Student: The surface this nanobody covers on its target, thymidylate synthase from Cyanophyceae, is mostly strands, with loops beside them and a little helix at the edge. Residues are numbered straight along each chain shown.
Target sequence: MPTITALPRLYKPLIKPNQVICGTGQTAVVTGWTVRHTVAKHLQSHEYAAIGQLYSPTRGISALLRNLLANPQVRFLVLINATKEDRNAGAITCLQDFFEKGFEPGKTDTGRPCWLIRSEAPGYIDHEIAPEALQHLRQSLQIQLTPSISEAMAAVRHFAERDPL
Starting binder sequence: QVQLQESGGGLVQAGSSLRLACAATGSTVSINVMGWYRQAPGKQRGMVAIIFDDGDTYYADSVKGRFTISRDNAKNTVYLQMNSLKPEDTATYYCHAGRTGRGRYSRDAPEYWGQGTQVTVSS

In silico complex, binder last:
């Protein structure tokens, strides 16, 4: 358990802050279509850093990554791919592929430069994010995919027992 | 089939300039991007600069403002002008040519690499 004198490190989302439930822990939870408040109501705010939803691999990943870069206390990323809608949208799978398979220079479907995620589904990262920063995230976060909310909550609680860095 | 022939590497002092060239020969119609990657010992190969066939360019943050990539389409040759070289730029530089996807990654896209040219920047 943290001591009463420990410095809290509240997650500070720079992008779309009203769409992220923030805590003081070390695990970010990324849901697809599963409502973030459903996940949050079963956890204590010190057990997680953030809970947010990712609907689109072409429009949402850059904001998530910029927020992670702004919150270096995050050590773990728990992904929830719990519904048919999650799997059909492909956003969680594409985010997992970013971490596991990486990215390359490319262009969006409209011809704009981007980092193209090495995924079967289209996935775009803003080219303004430095590739060194992207590689840092891929090297510094431990990722766990979970197929259910209950498995996600178990993973979050497990990671909450890890000593802070 | 595409062959890449690199030139222009060497040993220079910090603050100096070098110009790398990479000439592509063969069946180049399938290529829409060329560029330079570098690898220092114990490091992963990283992107330095790329240029698309429409002239769009992209640079690693560590080289922005110091390096310039350009392309001579008539000769299928790309150049990397490297100014204000630092010891941290020391690496083997590899020419790369390929076809990058528009809208979607393609695992089967052709990709070609040169054999590498050494750039060493002494302090």
């Amino acid at each position: 358990m943290p001591t009463i004198t420990a410095l809290p490190r509240l997650y500070k989302p720079l992008i779309k802050p009203n769409q992220v439930i923030c805590g003081t822990g070390q695990t970010a939870v990324v849901t697809g279509w599963t409502v973030r408040h459903t996940v949050a109501k079963h956890l204590q705010s010190h057990e997680y850093a953030a809970i947010g939803q990712l609907y689109s691999p072409t429009r949402g990943i850059s904001a998530l990554l910029r927020n992670l870069l702004a919150n270096p206390q995050v050590r773990f990323l728990v992904l929830i791919n719990a519904t048919k809608e999650d799997r059909n949208a492909g956003a969680i799978t594409c985010l997992q592929d970013f971490f596991e398979k990486g990215f390359e220079p490319g262009k969006t479907d409209t011809g704009r430069p981007c980092w193209l995620i090495r995924s079967e589904a289209p996935g775009y990262i803003d080219h303004e994010i430095a590739p060194e920063a992207l590689q840092h995230l891929r090297q510094s976060l431990q990722i766990q995919l979970t197929p259910s909310i209950s498995e996600a909550m178990a993973a979050v609680r497990h990671f909450a027992e890890r000593d802070p860095l | 089939q595409v062959q890449l022939q690199e030139s222009g590497g060497g040993l220079v002092q910090a603050g100096s300039s070098l110009r790398l060239a990479c000439a592509a020969t063969g069946s180049t119609v399938s290529i829409n991007v060329m560029g330079w990657y570098r690898q220092a010992p114990g490091k992963q190969r990283g992107m330095v600069a790329i240029i698309f066939d429409d002239g769009d360019t992209y640079y690693a943050d560590s080289v922005k403002g110091r390096f310039t990539i350009s392309r001579d389409n008539a000769k299928n040759t790309v150049y990397l002008q490297m100014n204000s070289l630092k010891p941290e730029d020391t690496a083997t530089y590899y020419c790369h040519a390929g076809r990058t996807g528009r809208g979607r990654y393609s695992r089967d896209a052709p990709e070609y690499w040169g054999q590498g040219t050494q750039v060493t920047v002494s302090s």

Tutor: One caution first: every structure and every outcome here comes from computation, and no binding has been measured. In the starting model, the target offers greasy patches around P105, P113 and W115, and a positive charge at K107. The binder's second loop brings I50, F52 and Y58 to the greasy part, while D54 and D56 form salt bridges with K107. Its third loop, from T100 to Y105, runs along E104 to D109 and reaches R118, E120 and Y124.

Student: The first step is T100A, in the third loop. What does T100 do beforehand?

Tutor: It rests against the target's G106. With alanine, the modelled interface improves, so T100A enters the baseline. A100 itself only grazes P105 and G106, but elsewhere the binder's Q44 gains a hydrogen bond to Q139, and the backbone of G101 gains one to the backbone of K107. Perhaps the smaller side chain lets the loop sit closer.

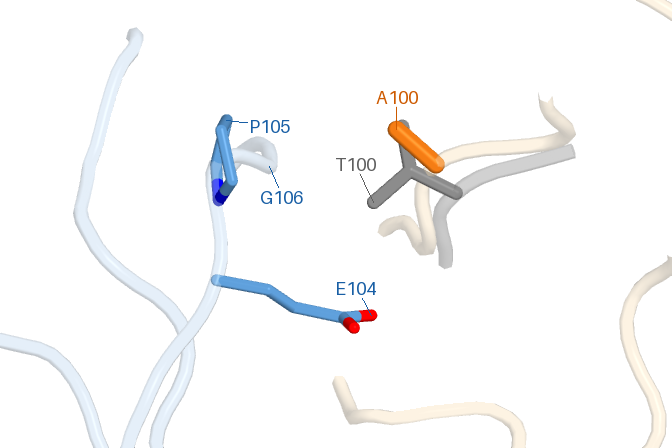
Close-up of T100A, with the old side chain in gray, the new one in orange and the target's E104, P105 and G106 in blue. Dashes in these pictures mark polar contacts in a single prediction; the discussion ignores those that don't recur across predictions.

Student: Next come G103S + A109G, both in the third loop. What is at stake?

Tutor: G103 uses its backbone twice, bonding to the backbone of K107 and to Y124. A109 has no steady contact with the target. The modelled interaction gets much weaker, and the model no longer settles on a trustworthy arrangement. The baseline stays. A side chain at 103 may crowd the loop, but this pair alone can't say which replacement matters.

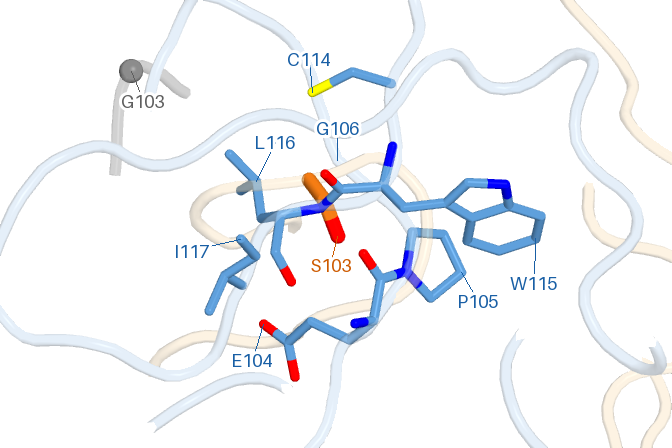
Close-up of G103S laid onto the earlier design's pose, with the target's E104, P105, G106, C114, W115, L116 and I117.

Student: Then F52Y, which adds a hydroxyl to a ring in the second loop. F52 lies against G106 and K107, doesn't it?

Tutor: Yes, and the replacement is computed to be unfavorable, so F52 stays. Y52 does gain a hydrogen bond to the backbone of G106, and it touches K107 and P113. The neighboring Y58, however, loses its packing against P105 and P113 and its bond to the backbone of C114, gaining only one to the backbone of H127. The added polar group probably costs more at its neighbor than it earns.

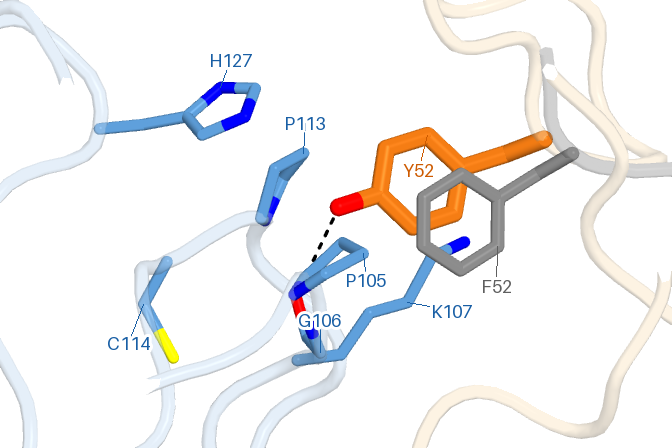
Close-up of F52Y, with the target's P105, G106, K107, P113, C114 and H127.

Student: What about Y105R, at the far end of the third loop's contacts?

Tutor: Y105 lays its ring against E104 and R118. With arginine, the modelled interface deteriorates badly, and no dependable placement of the binder remains. The baseline is unchanged. A likely reason is that an uncharged ring gives way to a positive chain close to R118, which is also positive.

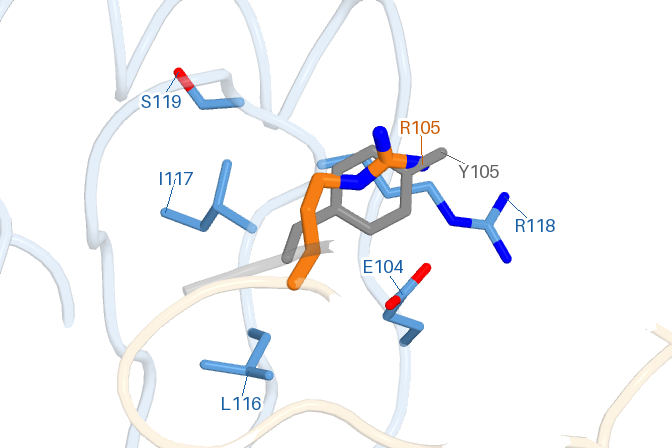
Close-up of Y105R, with the target's E104, L116, I117, R118 and S119.

Student: The next step is G101E. Glycine has no side chain, so what can it contribute?

Tutor: Its backbone bonds to the backbone of K107. The replacement is computed to be strongly unfavorable, and the predicted complex loses its definition, so G101 is kept. Glutamate's negative charge might have been expected to suit K107, so the trouble may be the bulk it adds where there was none.

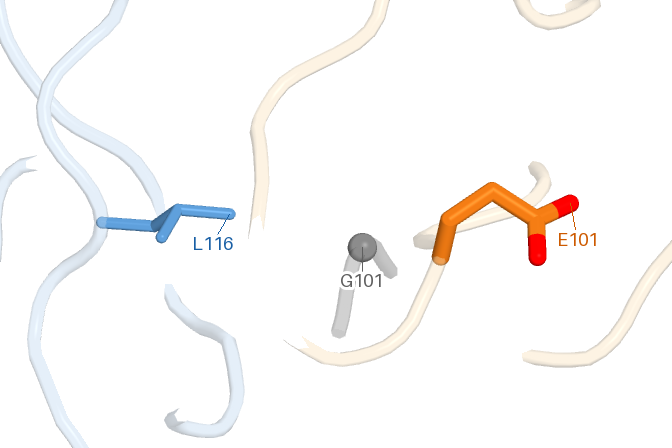
Close-up of G101E, with the target's L116.

Student: Now two together, D54Q + Y105E. One removes a charge and the other adds one.

Tutor: D54 forms a salt bridge with K107, and Y105 packs against E104 and R118. The modelled interaction weakens drastically, with no reliable pose to read contacts from, and the baseline holds. Glutamine can't replace the salt bridge, and glutamate puts a negative charge near E104. Either could hurt, and the step doesn't separate them.

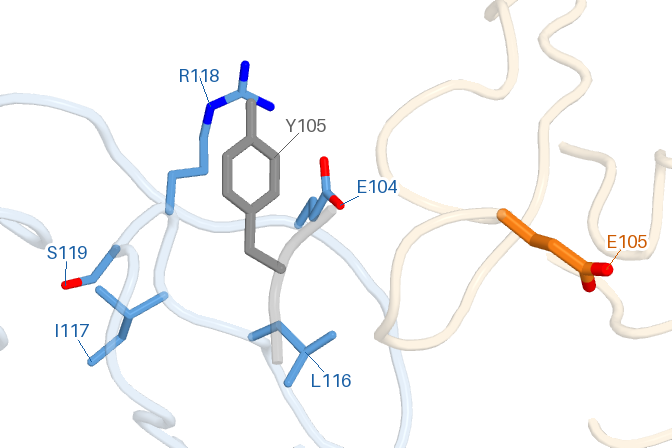
Close-up of Y105E laid onto the earlier design's pose, with the target's E104, L116, I117, R118 and S119.

Student: G103S comes back, this time without A109G. Does the serine matter by itself?

Tutor: The same two backbone bonds are at stake, to K107 and Y124. On its own, G103S is still computed to be very unfavorable, and again the model finds no convincing arrangement. G103 stays. So the serine is enough to account for the earlier loss, though whether A109G adds to it remains unknown. Even a small side chain seems unwelcome here.

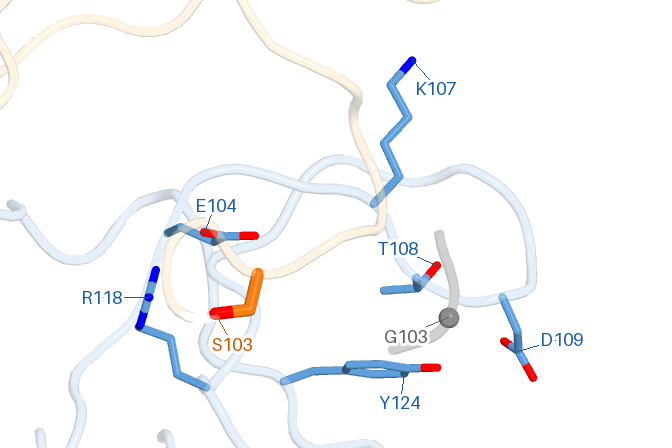
Close-up of G103S laid onto the earlier design's pose, with the target's E104, K107, T108, D109, R118 and Y124.

Student: R102S shortens a long side chain in the same loop. What is the arginine holding?

Tutor: In the baseline, its side chain makes a hydrogen bond to the backbone of D109. With serine, the modelled interface falls apart, leaving no contacts that can be trusted, so R102 remains. Serine is polar too, but it is much shorter and probably can't reach as far.

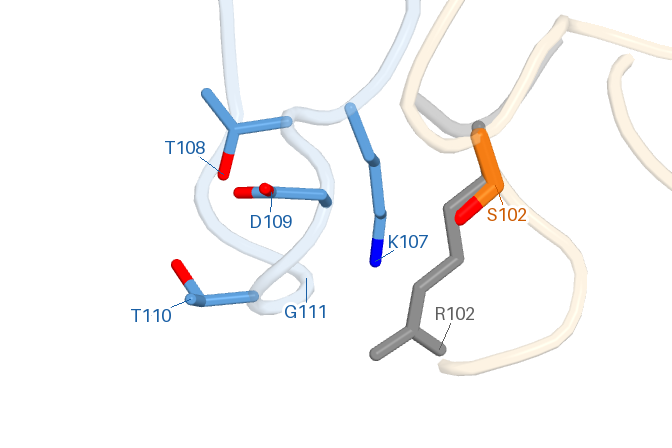
Close-up of R102S, with the target's K107, T108, D109, T110 and G111.

Student: G101R revisits position 101 with the opposite charge. Does that change the picture?

Tutor: The contact at risk is again the backbone bond to K107. The modelled interaction gets far weaker here as well, and the binder has no settled position, so the glycine is kept. Arginine and glutamate carry opposite charges but share size, which makes bulk the likelier common problem.

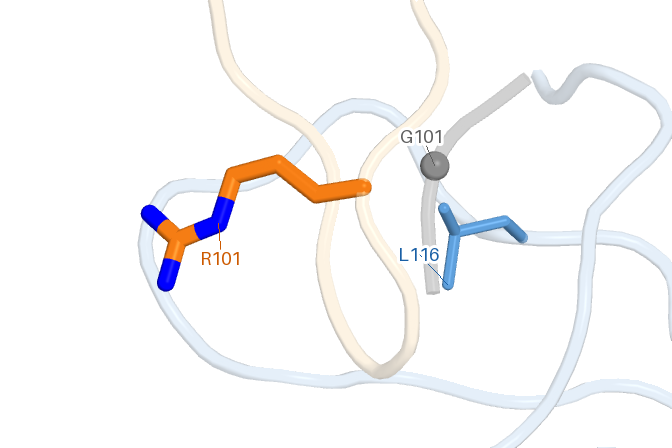
Close-up of G101R, with the target's L116.

Student: The next pair is F52V + R102F, one in each loop.

Tutor: F52 packs against G106 and K107, while R102 holds the backbone of D109. Together the replacements are computed to be highly unfavorable, with no usable pose, and the baseline carries on. Phenylalanine can't make the arginine's hydrogen bond, which may be part of the reason. Valine also offers less surface than a ring, and its share can't be told apart.

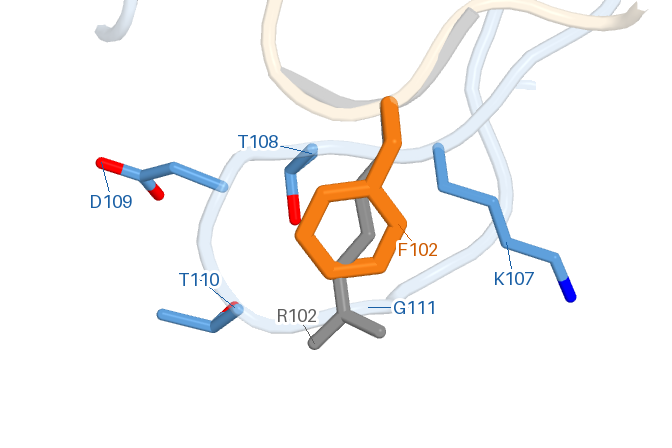
Close-up of R102F, with the target's K107, T108, D109, T110 and G111.

Student: A100Y + R102H puts a large ring at 100 and a shorter side chain at 102.

Tutor: A100 only skims P105 and G106, and R102 again bonds to the backbone of D109. The modelled interface deteriorates severely, and the predicted complex can't be placed with confidence. Neither replacement is kept. Tyrosine is far larger than alanine and histidine is shorter than arginine, so crowding and lost reach are both plausible.

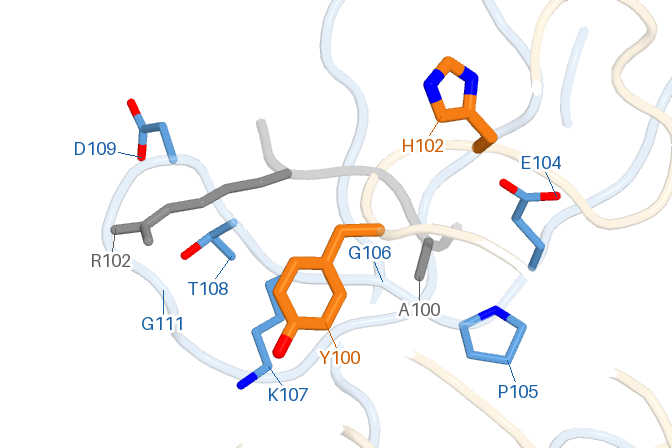
Close-up of A100Y and R102H laid onto the earlier design's pose, with the target's E104, P105, G106, K107, T108, D109 and G111.

Student: Y58W trades one ring for a larger one in the second loop. What does Y58 touch?

Tutor: It packs against P105, P113, W115 and H127, and its side chain bonds to the backbones of G106 and C114. The modelled interface stays about level, so the baseline keeps Y58. W58 loses both hydrogen bonds but keeps the packing and adds C114. Extra aromatic surface may roughly pay for the lost bonds.

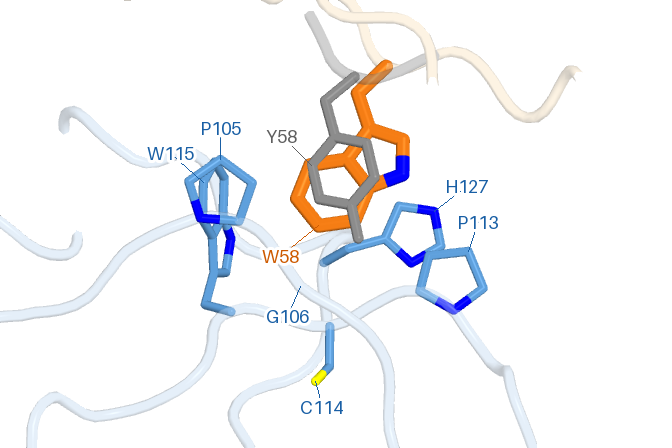
Close-up of Y58W, with the target's P105, G106, P113, C114, W115 and H127.

Student: Then F52Q + G101E, a polar chain for a ring plus the glutamate seen before.

Tutor: At risk are F52's packing on G106 and K107 and G101's backbone bond to K107. The pair is computed to be deeply unfavorable, and no firm pose emerges. The baseline stands. G101E alone already gives that result, so the step says little about glutamine at 52.

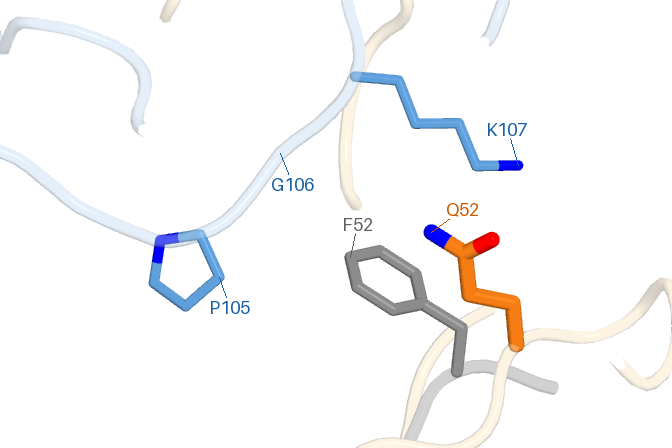
Close-up of F52Q, with the target's P105, G106 and K107.

Student: F52L + A100L puts leucine at both positions. Leucine is greasy, so might it suit this patch?

Tutor: F52 covers G106 and K107, and A100 makes only light contact with P105 and G106. The modelled interaction becomes much weaker, and the binder's placement is lost, so both old residues stay. Leucine is bulkier than alanine, so crowding at 100 is one possible cause, but the pair doesn't settle it.

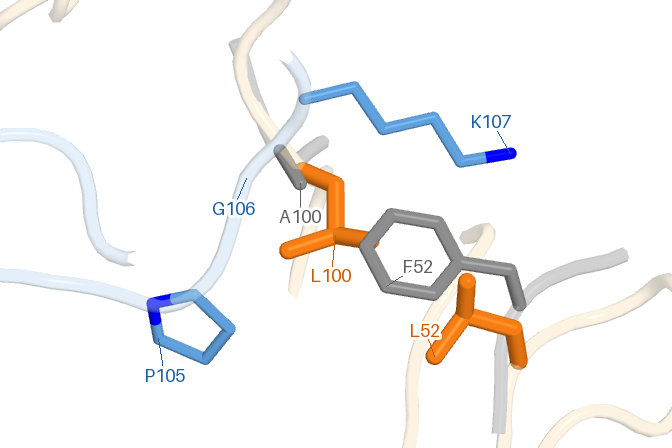
Close-up of F52L and A100L, with the target's P105, G106 and K107.

Student: A100V + R102K looks milder, since lysine keeps the positive charge.

Tutor: The contacts in question are A100's light touch on P105 and G106 and R102's bond to the backbone of D109. Even so, the modelled interface deteriorates steeply, with no pose to rely on, and the baseline is untouched. Keeping the charge at 102 isn't enough in this pair, though the larger valine may share the blame.

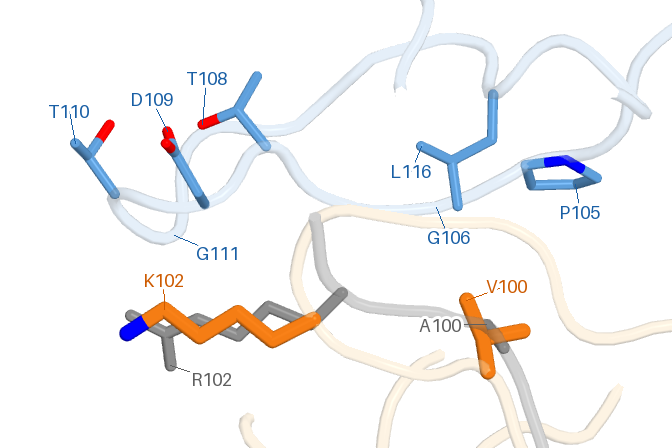
Close-up of R102K and A100V, with the target's P105, G106, T108, D109, T110, G111 and L116.

Student: G103R tries a long, charged side chain where serine was tried.

Tutor: G103's backbone bonds to K107 and Y124 are again what could be lost. The replacement is computed to be extremely unfavorable, and the model can't fix the binder in place. Glycine stays. Serine and arginine differ in size and charge, but both add a side chain, which is probably what the loop doesn't tolerate.

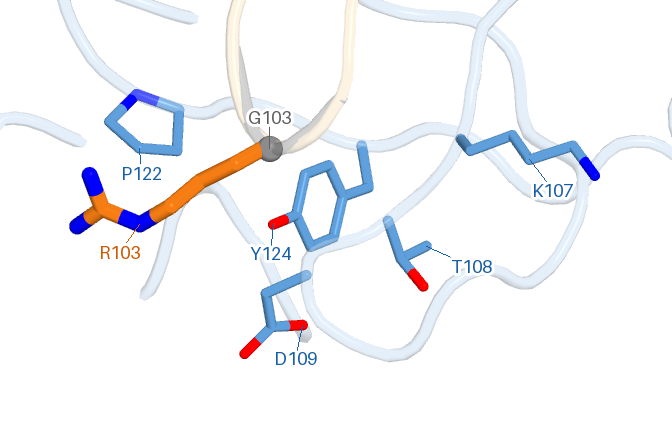
Close-up of G103R, with the target's K107, T108, D109, P122 and Y124.

Student: A100L now comes alone, without the change at 52.

Tutor: Only the slight contact with P105 and G106 is directly involved. Still, the modelled interaction weakens profoundly, and no credible arrangement survives. A100 is kept. Leucine here is therefore enough to explain the loss in the double leucine step, most likely through its size, while F52L itself stays unjudged.

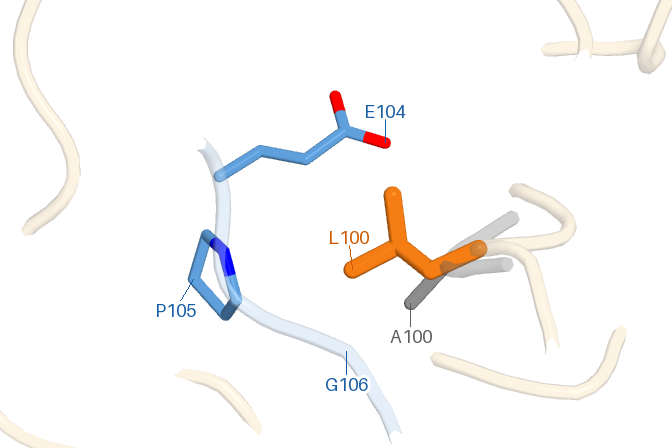
Close-up of A100L, with the target's E104, P105 and G106.

Student: I50V + Y58I trims one greasy residue and swaps a ring for a branched chain. What do they touch?

Tutor: I50 packs on P105. Y58 covers P105, P113, W115 and H127 and bonds to the backbones of G106 and C114. The modelled interface improves greatly, and both replacements enter the baseline. V50 still meets P105, and I58 keeps P113, W115 and H127 but gives up both hydrogen bonds. Around them, F52 now reaches P105, D56 touches P113 and R102 lies along K107. Smaller greasy side chains may let the neighbors close in, but the contacts don't fully explain so large a gain, and the two replacements aren't separated.

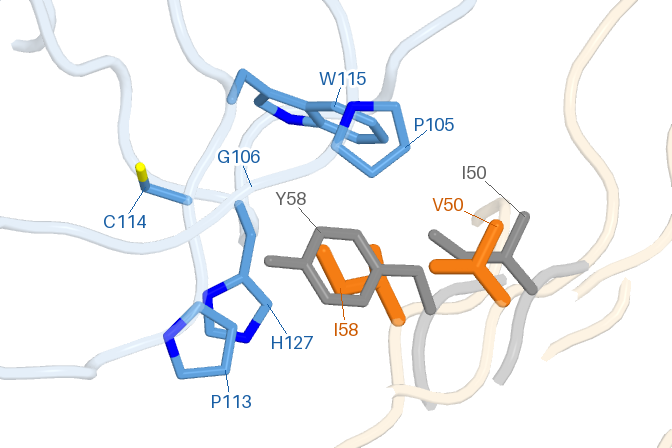
Close-up of Y58I and I50V, with the target's P105, G106, P113, C114, W115 and H127.

Student: So which design stands at the end?

Tutor: The last baseline, which carries T100A, I50V and Y58I and is predicted to be far better than the start.
Final binder sequence: QVQLQESGGGLVQAGSSLRLACAATGSTVSINVMGWYRQAPGKQRGMVAVIFDDGDTIYADSVKGRFTISRDNAKNTVYLQMNSLKPEDTATYYCHAGRAGRGRYSRDAPEYWGQGTQVTVSS

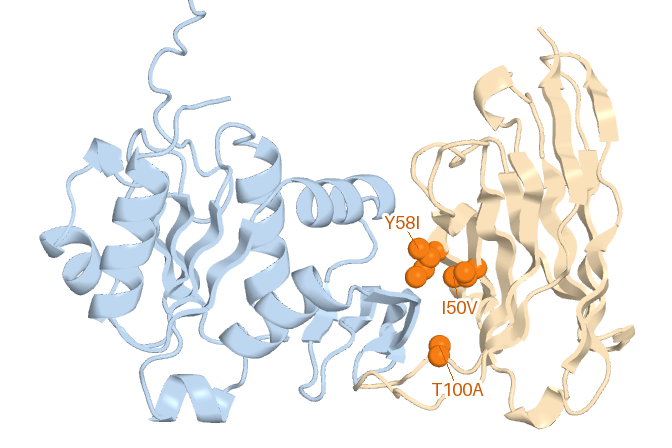
The whole final complex, with the target in pale blue, the binder in pale orange and the side chains that differ from the start as orange spheres.

Student: What, then, does this target want from a binder?

Tutor: The predictions favor a greasy second loop over P105, P113 and W115. Position 58 wants a sizeable, mostly nonpolar side chain: tyrosine and tryptophan come out level, and isoleucine does much better together with V50. Position 50 suits a small branched one, though valine is never tested alone. At 52, phenylalanine is favored over tyrosine, while valine, leucine and glutamine appear only in pairs and remain open.

Student: And the charges and the third loop?

Tutor: K107 calls for negative partners, and D54 and D56 supply them. D54 is replaced only alongside Y105, and D56 never, so their value is inferred from the contacts. In the third loop, the predictions favor glycine at 101 and 103, where every side chain tried is costly, and a small residue at 100, where alanine beats threonine and leucine alone is very costly. Arginine is favored at 102 to hold D109: serine fails alone, while phenylalanine, histidine and lysine fail only in pairs. At 105, keep the uncharged ring between E104 and R118, since arginine alone is strongly disfavored and glutamate fares badly alongside D54Q. Above all, avoid adding bulk to the tight stretch from 100 to 103, or charge at 105.